The target is the DUF732 domain-containing protein from Actinomycetes.

Target sequence: MRRHATTVAVLLAAGLALAGCSNSSDTADAKPSPSKTVDKKETFLTAARAAGFKSWIEKPPSDDELADFPSEWCTALNEGHSVDWLFNEGGLYPYGTDWGTKKPEAYQLLVMGVKVYCPKHEGQVKEELRATGEY

Starting minibinder, 82 residues and the first parent (the best design so far): NPLLALYSEASFERTRDGLRAAIDQDPALVDIFIRFYEGQLEAAEQDKGEDSEEVKKARRKFLKRILRVLRSIREKLEAAQQ

Predicted complex (target, then binder):
Amino acid sequence: MRRHATTVAVLLAAGLALAGCSNSSDTADAKPSPSKTVDKKETFLTAARAAGFKSWIEKPPSDDELADFPSEWCTALNEGHSVDWLFNEGGLYPYGTDWGTKKPEAYQLLVMGVKVYCPKHEGQVKEELRATGEY
Amino acid sequence: NPLLALYSEASFERTRDGLRAAIDQDPALVDIFIRFYEGQLEAAEQDKGEDSEEVKKARRKFLKRILRVLRSIREKLEAAQQ
């Protein structure tokens, strides 16, 4: 007799739906008169493109998709998450549907994003990456 | 927009935890879940429905994030078999 076991897998709807652009408040750098007048998005994108990652030669990410990562990384770091969490349980490793990034490239990209968007975490991130032996 | 709440961090965490728990019981489910969410993402990328662009973008980001977790789980399962 078939049970509703398959229905249970489909009924992960509560967990299914939908992640938050509630994180869009993270881009609310509505800090009045920040000491930094530089566009963080353009600064990050310029640095990321200048890195010349070989993984992006044939299938580069779009500017919009790439620019989503540093704000999400910084939100997670502000909440106390580790780099390992970002790249595993957090689902924030920098790749998309048609593009990818090798780990050495992803480490550099993470540091670039953190340096621009949340420099207070740069030290932590570099220390965690050095502990992996691969930074 | 109330639809954005469906894509919250809490929703991501619940989904991730549910998928991981199911895969812990039956590792073969990881490939099934990846195929399911790839299909959901493809549909979301082609969606011309009535939802705002903000909601559509949130859904695509959510689905991509779930897929990244599932692929990380699959990679670890494959490494454990070696």
């Amino acid at each position: 007799m078939r049970r509703h076991a398959t229905t249970v897998a489909v009924l992960l709807a509560a967990g299914l739906a939908l992640a938050g652009c509630s994180n869009s408040s993270d881009t609310a750098d509505a800090k009045p008169s920040p000491s930094k007048t530089v566009d963080k998005k353009e600064t990050f994108l310029t640095a990321a493109r200048a890195a010349g990652f070989k993984s992006w030669i044939e299938k580069p990410p779009s500017d919009d998709e790439l620019a989503d990562f540093p704000s999400e990384w910084c939100t997670a770091l502000n909440e106390g998450h580790s780099v390992d969490w970002l790249f595993n349980e957090g689902g924030l490793y920098p790749y998309g549907t048609d593009w990818g990034t090798k780990k050495p490239e992803a480490y550099q990209l993470l540091v670039m994003g953190v340096k621009v968007y949340c420099p207070k975490h740069e030290g932590q991130v570099k220390e965690e990456l050095r502990a992996t032996g691969e930074y | 927009n109330p639809l954005l709440a469906l894509y919250s961090e809490a929703s991501f965490e619940r989904t991730r935890d549910g998928l991981r728990a199911a895969i812990d019981q039956d590792p073969a489910l990881v490939d099934i879940f990846i195929r399911f969410y790839e299909g959901q993402l493809e549909a979301a990328e082609q969606d011309k429905g009535e939802d705002s662009e903000e909601v559509k973008k949130a859904r695509r980001k959510f689905l991509k994030r779930i897929l990244r977790v599932l692929r990380s789980i699959r990679e670890k399962l494959e490494a454990a078999q070696q």

Every structure and every effect on binding described here is computed by prediction, not measured in a laboratory.

### Variant 1: E9K

Problem: Binder residue E9, on helix 2, makes only marginal contact with target W85. The swap to K reverses its charge. What happens to predicted affinity?

Solution: It hardly moves, so the parent stays as it is. K9 forms a salt bridge with target E79, and the binder's modelled placement shifts. Opposite charges attract, but this new pair seems to add little overall.

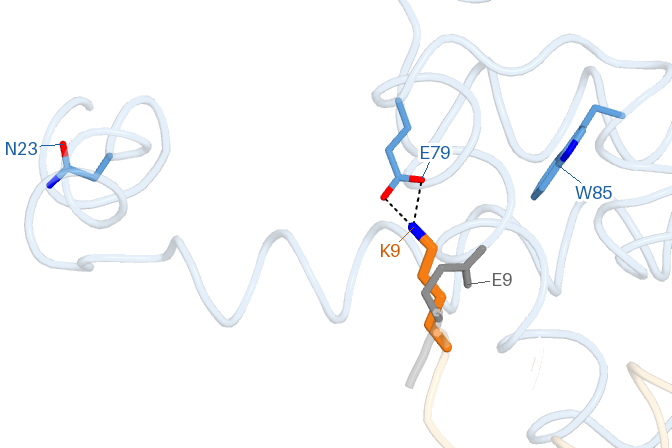
Close-up of E9K with target residues N23, E79 and W85; the old side chain is gray, the new one orange and the target blue. These views use one predicted model apiece and draw its polar contacts as dashes; the text follows the consensus of the predictions, so the two can differ.

### Variant 2: L77V

Problem: L77 lies on helix 4 of the binder and has no lasting contact with the target. V is also nonpolar, but smaller. Can a swap here matter?

Solution: Yes: L77V is computed to be favorable, and it becomes part of the parent. V77 doesn't touch the target either, though the binder's placement shifts. The contacts don't explain the gain.

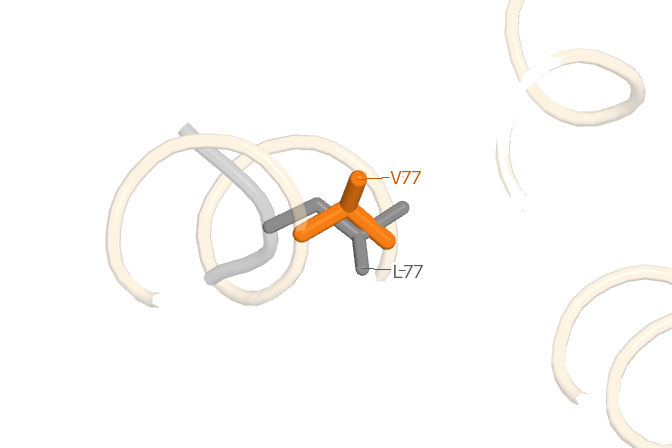
Close-up of L77V, with the old binder laid onto the new pose; no target residue is close enough to be drawn.

### Variant 3: R71H

Problem: R71, on helix 4, packs against target Y95. H is smaller and aromatic. Does the swap strengthen or weaken this spot?

Solution: Neither, to any clear degree. Predicted affinity stays about level, and the parent keeps R71. H71 still packs against Y95 in a shifted pose, perhaps because an aromatic ring suits a tyrosine neighbor about as well as arginine's long chain does.

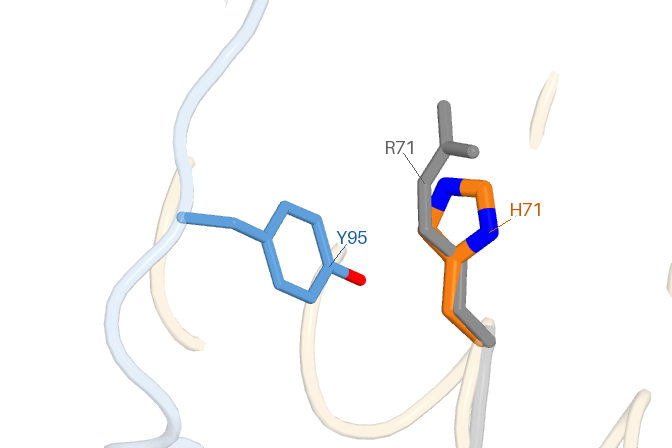
Close-up of R71H with target residue Y95.

### Variant 4: E75D

Problem: E75, also on helix 4, has no stable target contact. D carries the same negative charge on a shorter side chain. What does the shortening do?

Solution: Very little. E75D is expected to leave affinity about where it was, and the parent is unchanged. D75 makes no stable contact either, although the pose shifts. With the charge kept and no contact to lose, a flat result is unsurprising.

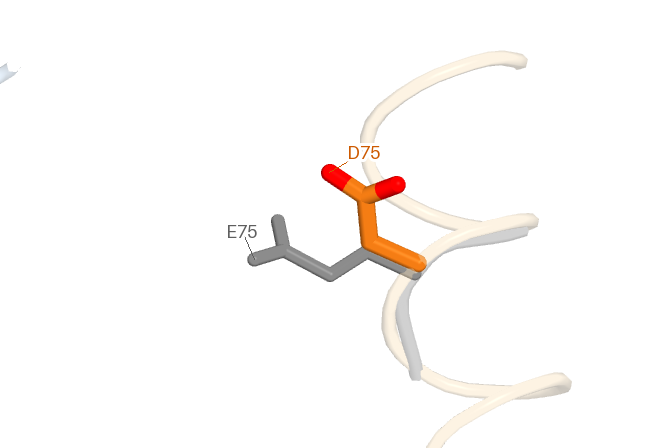
Close-up of E75D; no target residue is close enough to be drawn.

### Variant 5: E50P, R71H, I73M

Problem: Three swaps arrive together. E50 sits in a loop and I73 on helix 4, both without lasting target contacts, while R71 packs against target Y95. How does the trio fare?

Solution: Predicted affinity rises, and all three swaps join the parent. H71 again packs against Y95; P50 and M73 touch nothing on the target. R71H alone made little difference earlier, so the gain may depend on E50P, I73M or the combination. The contacts don't say which.

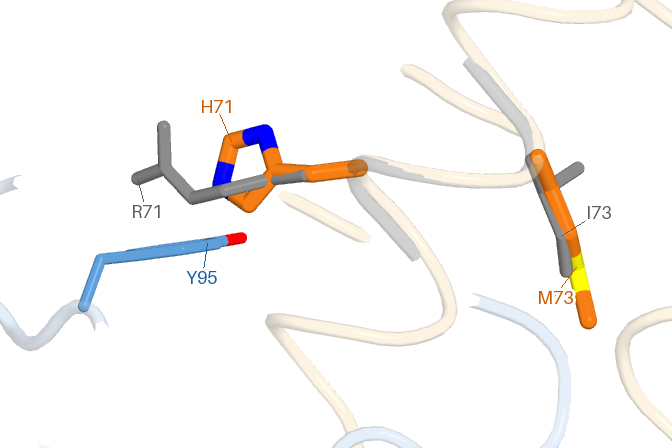
Close-up of R71H and I73M with target residue Y95.

### Variant 6: D26N

Problem: D26 is a loop residue with no stable target contact. N is close in size and still polar, but uncharged. Does losing the charge register?

Solution: It does. D26N is expected to enhance affinity, and the parent now carries it. N26 remains clear of the target while the pose shifts. The swap removes a negative charge, but nothing in the contacts shows why that should help.

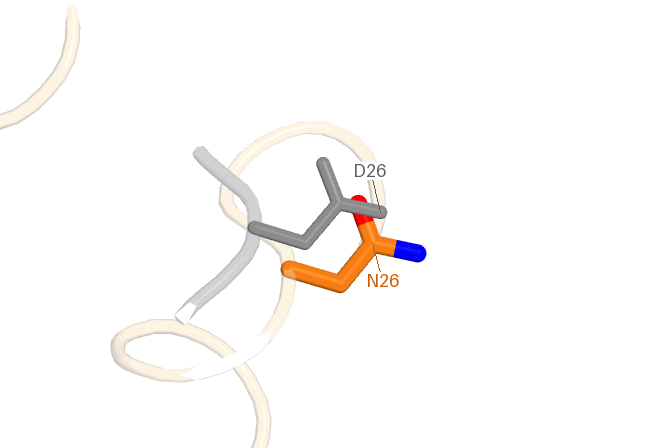
Close-up of D26N; no target residue is close enough to be drawn.

### Variant 7: F12E

Problem: F12, on helix 2, packs against target G90. E replaces its nonpolar ring with a charged, flexible chain. Can E do the same job?

Solution: Predicted affinity falls steeply, and the parent keeps F12. E12 finds no stable target contact, and the neighboring binder residue R16 loses its H-bond to the backbone of target E89. The likely reason is that a charged side chain can't replace the ring's nonpolar packing.

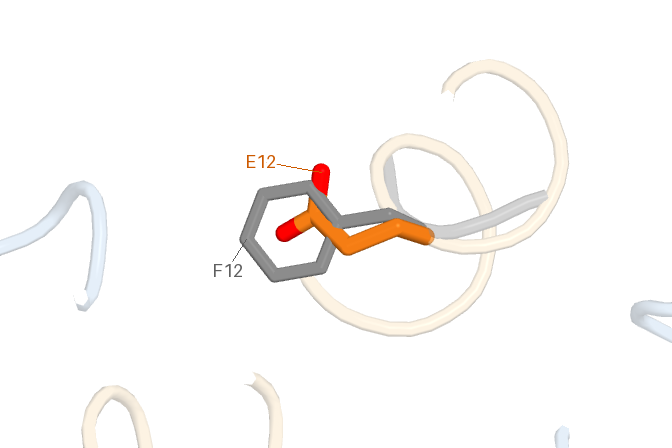
Close-up of F12E, with the old binder laid onto the new pose; no target residue is close enough to be drawn.

### Variant 8: R68M

Problem: R68, on helix 4, packs against target F69, G91 and Y95, and its side chain H-bonds to the backbone of G91, Y93 and Y95. M is also long, but uncharged and nonpolar. Is length enough?

Solution: No. R68M is computed to be strongly unfavorable, so R68 stays. M68 packs against G91, Y93 and Y95, but the H-bonds and the F69 contact are gone, and binder R65 no longer packs against G91. Methionine probably fails here because it can't supply arginine's H-bonds.

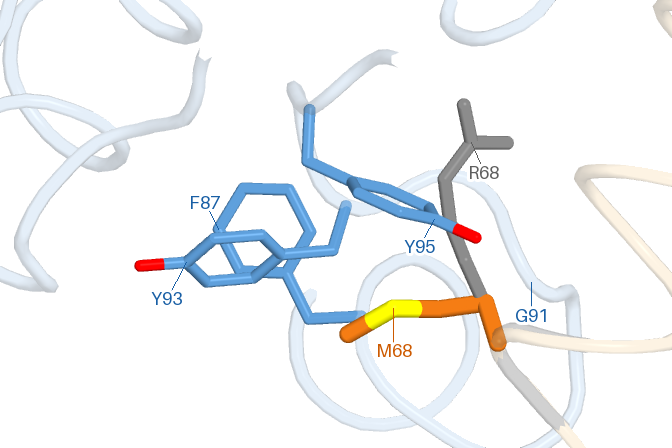
Close-up of R68M, with the old binder laid onto the new pose, and target residues F87, G91, Y93 and Y95.

### Variant 9: R74Q

Problem: R74, on helix 4, has no lasting target contact. Q keeps the side chain polar but drops the positive charge. Is this position free to change?

Solution: Apparently not: the swap is expected to reduce affinity severely, and R74 remains in the parent. The model gives no reliable placement for the variant, so new contacts can't be read. The old ones don't explain the loss.

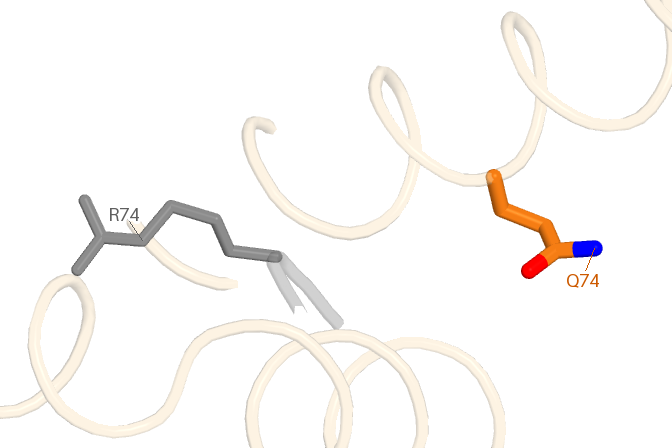
Close-up of R74Q, with the variant laid onto the earlier design's pose; no target residue is close enough to be drawn.

### Variant 10: R65Y

Problem: R65, on helix 4, H-bonds through its side chain to the backbone of target G90 and packs against G91 and L92. Y offers a ring and a hydroxyl instead. Is that a fair trade?

Solution: Predicted affinity drops sharply, and R65 is kept. Y65 H-bonds to the backbone of F87, L92 and Y93 and packs against G91, L92 and Y93, but in a different overall pose. Tyrosine lacks arginine's positive charge, which may be part of the cost; a longer contact list doesn't rescue the variant.

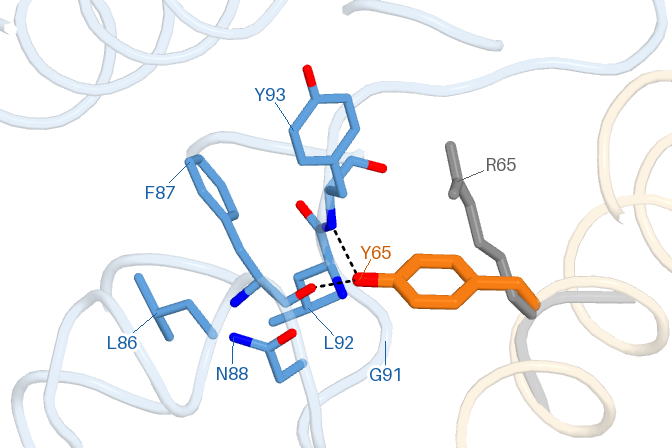
Close-up of R65Y, with the old binder laid onto the new pose, and target residues L86, F87, N88, G91, L92 and Y93.

### Variant 11: S11A

Problem: S11, on helix 2 beside F12, has no stable target contact. A removes its hydroxyl. Is the hydroxyl missed?

Solution: Not noticeably. Predicted affinity is about the same, and S11 stays in the parent. A11 makes no lasting contact either, though the pose shifts. One small side chain replaces another where no contact is at stake.

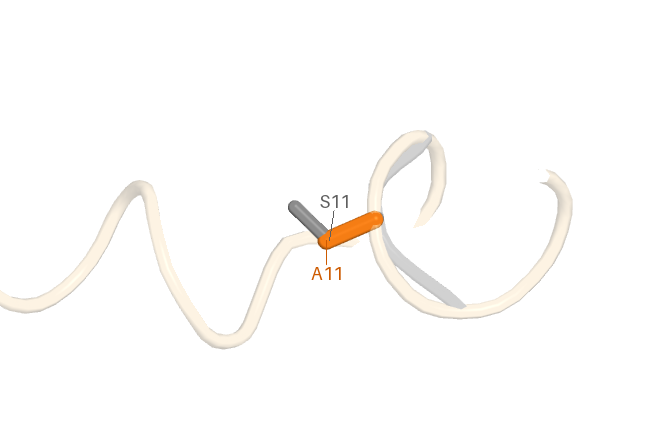
Close-up of S11A, with the old binder laid onto the new pose; no target residue is close enough to be drawn.

### Variant 12: F12H, E45S, S72I

Problem: F12 packs against target G90, E45 on helix 3 just grazes target T97, and S72 on helix 4 H-bonds to target N88. What happens when all three are swapped?

Solution: The trio is computed to be heavily unfavorable, and none of it is carried forward. No trustworthy placement emerges, so the new contacts are unknown. Isoleucine's side chain can't replace serine's H-bond, which may contribute, but the three effects can't be separated.

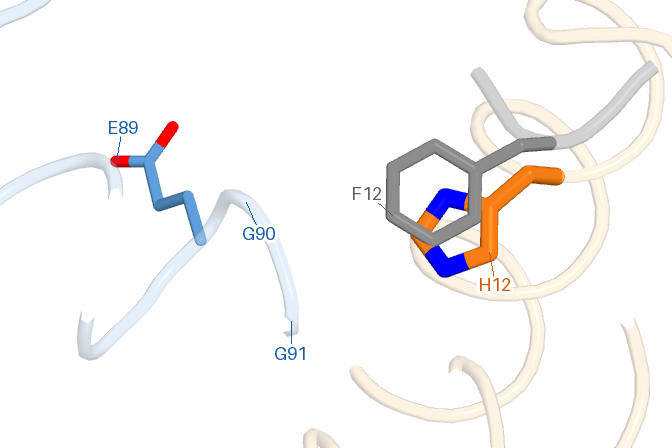
Close-up of F12H with target residues E89, G90 and G91.

### Variant 13: E9L, F12Y, K64H

Problem: E9 makes marginal contact with target W85, F12 packs against G90, and K64 on helix 4 packs against E65 and forms a salt bridge with it. Does this trio improve on them?

Solution: Predicted affinity falls, though less drastically than for the previous trio, and the parent is unchanged. Y12 still packs against G90 and adds H-bonds to the backbone of E89 and G91. H64 packs against G96 and T97, L9 has no stable contact, and the backbone of binder L67 H-bonds to Y95. These gains don't explain the loss, nor is any one swap clearly to blame.

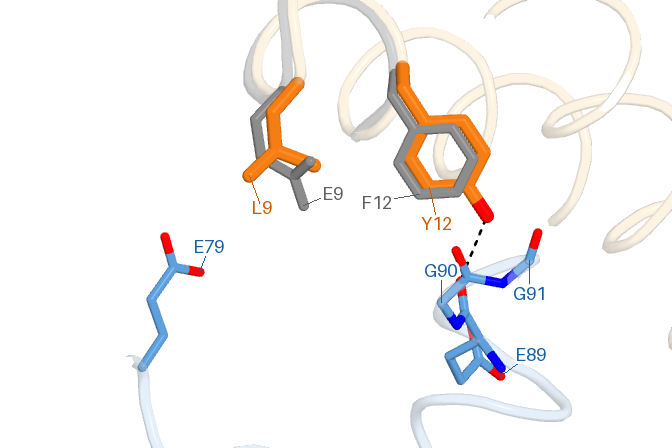
Close-up of F12Y and E9L, with the old binder laid onto the new pose, and target residues E79, E89, G90 and G91.

### Variant 14: R16K, E45K, R65F

Problem: R16, on helix 2, packs against target E89 and H-bonds to its backbone. E45 grazes T97, and R65 H-bonds to the backbone of G90 while packing against G91 and L92. Can K, K and F take over?

Solution: The combination is expected to reduce affinity by a large margin, and the parent keeps all three residues. The model can't place the variant reliably. Phenylalanine's side chain offers neither charge nor H-bonds, a plausible handicap at 65, but the trio leaves each share unknown.

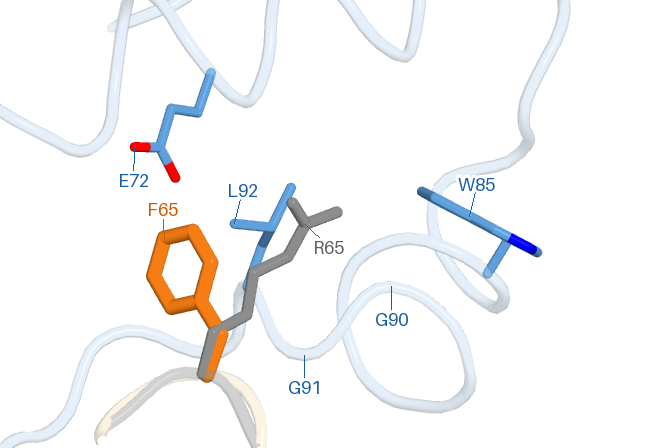
Close-up of R65F, with the variant laid onto the earlier design's pose, and target residues E72, W85, G90, G91 and L92.

### Variant 15: K64S

Problem: K64 packs against target E65 and forms a salt bridge with it. S is short and uncharged. How much does that salt bridge matter?

Solution: Little, it seems: predicted affinity barely changes, and the parent retains K64. S64 has no lasting target contact, and the pose shifts. This charge pair probably contributes only modestly.

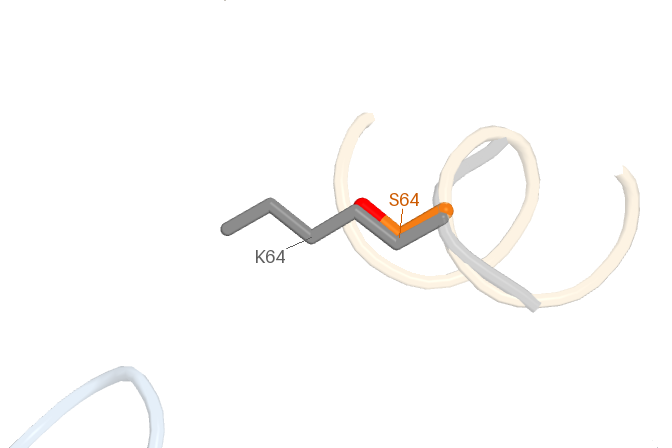
Close-up of K64S, with the old binder laid onto the new pose; no target residue is close enough to be drawn.

### Variant 16: K57L

Problem: K57, on helix 4, forms a salt bridge with target D68. L is nonpolar and can't form one. Does the interface suffer?

Solution: There is no clear change in predicted affinity, and K57 stays. L57 makes no stable contact, and in the shifted pose binder K61 also loses its salt bridge with E72. The model seems to tolerate losing these charge pairs.

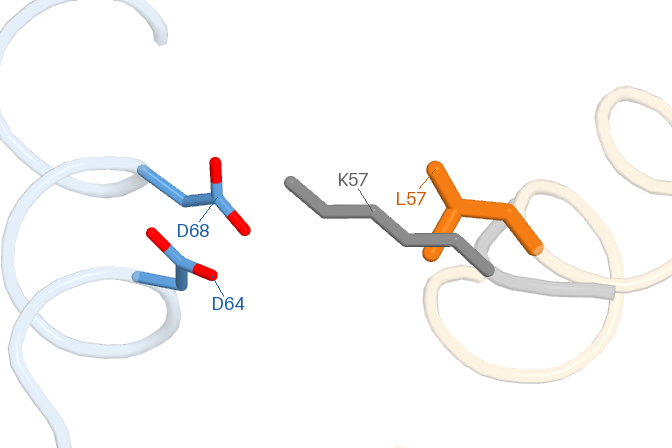
Close-up of K57L with target residues D64 and D68.

### The best design

The overall best is the parent set at variant 6, carrying D26N, E50P, R71H, I73M and L77V. Its predicted affinity is far above that of the starting design.

Final sequence: NPLLALYSEASFERTRDGLRAAIDQNPALVDIFIRFYEGQLEAAEQDKGPDSEEVKKARRKFLKRILRVLHSMREKVEAAQQ

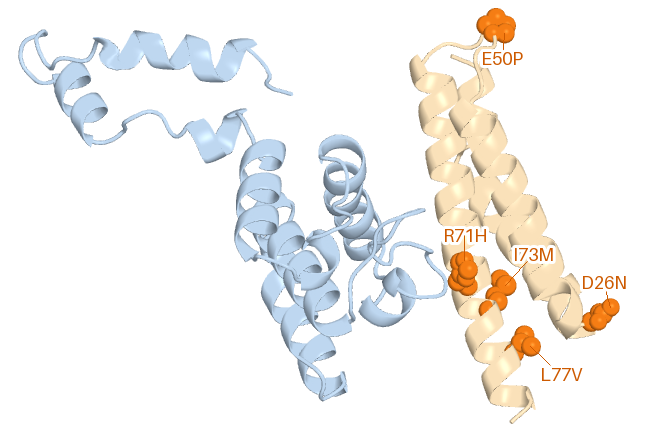
The whole final complex, with the target pale blue, the binder pale orange and the side chains that differ from the start shown as orange spheres.

### What this target wants from a binder

The predictions favor a binder that grips the target's 88–95 loop. At 68, they favor arginine, whose side chain both packs and H-bonds to the loop's backbone; methionine only packs. Arginine is also favored at 65: tyrosine alone fares far worse, and phenylalanine does so within a trio.

At 12, a nonpolar aromatic ring against G90 looks best. Glutamate is clearly unsuitable, while the poor results for histidine and tyrosine come from combinations. R16 and S72 make plausible H-bonds to E89 and N88, but neither was tested alone. Position 71 accepts arginine or histidine against Y95.

The lysines at 57 and 64 suit the acidic residues D68 and E65, yet each can be replaced singly at little predicted cost. R74 is best left alone, even though its role is unexplained.

Avoid giving up the arginines at 65 and 68, or putting a negative charge at 12. Avoid judging a swap by its contacts alone, too: L77V and D26N help without touching the target, while R65Y gains contacts and still loses.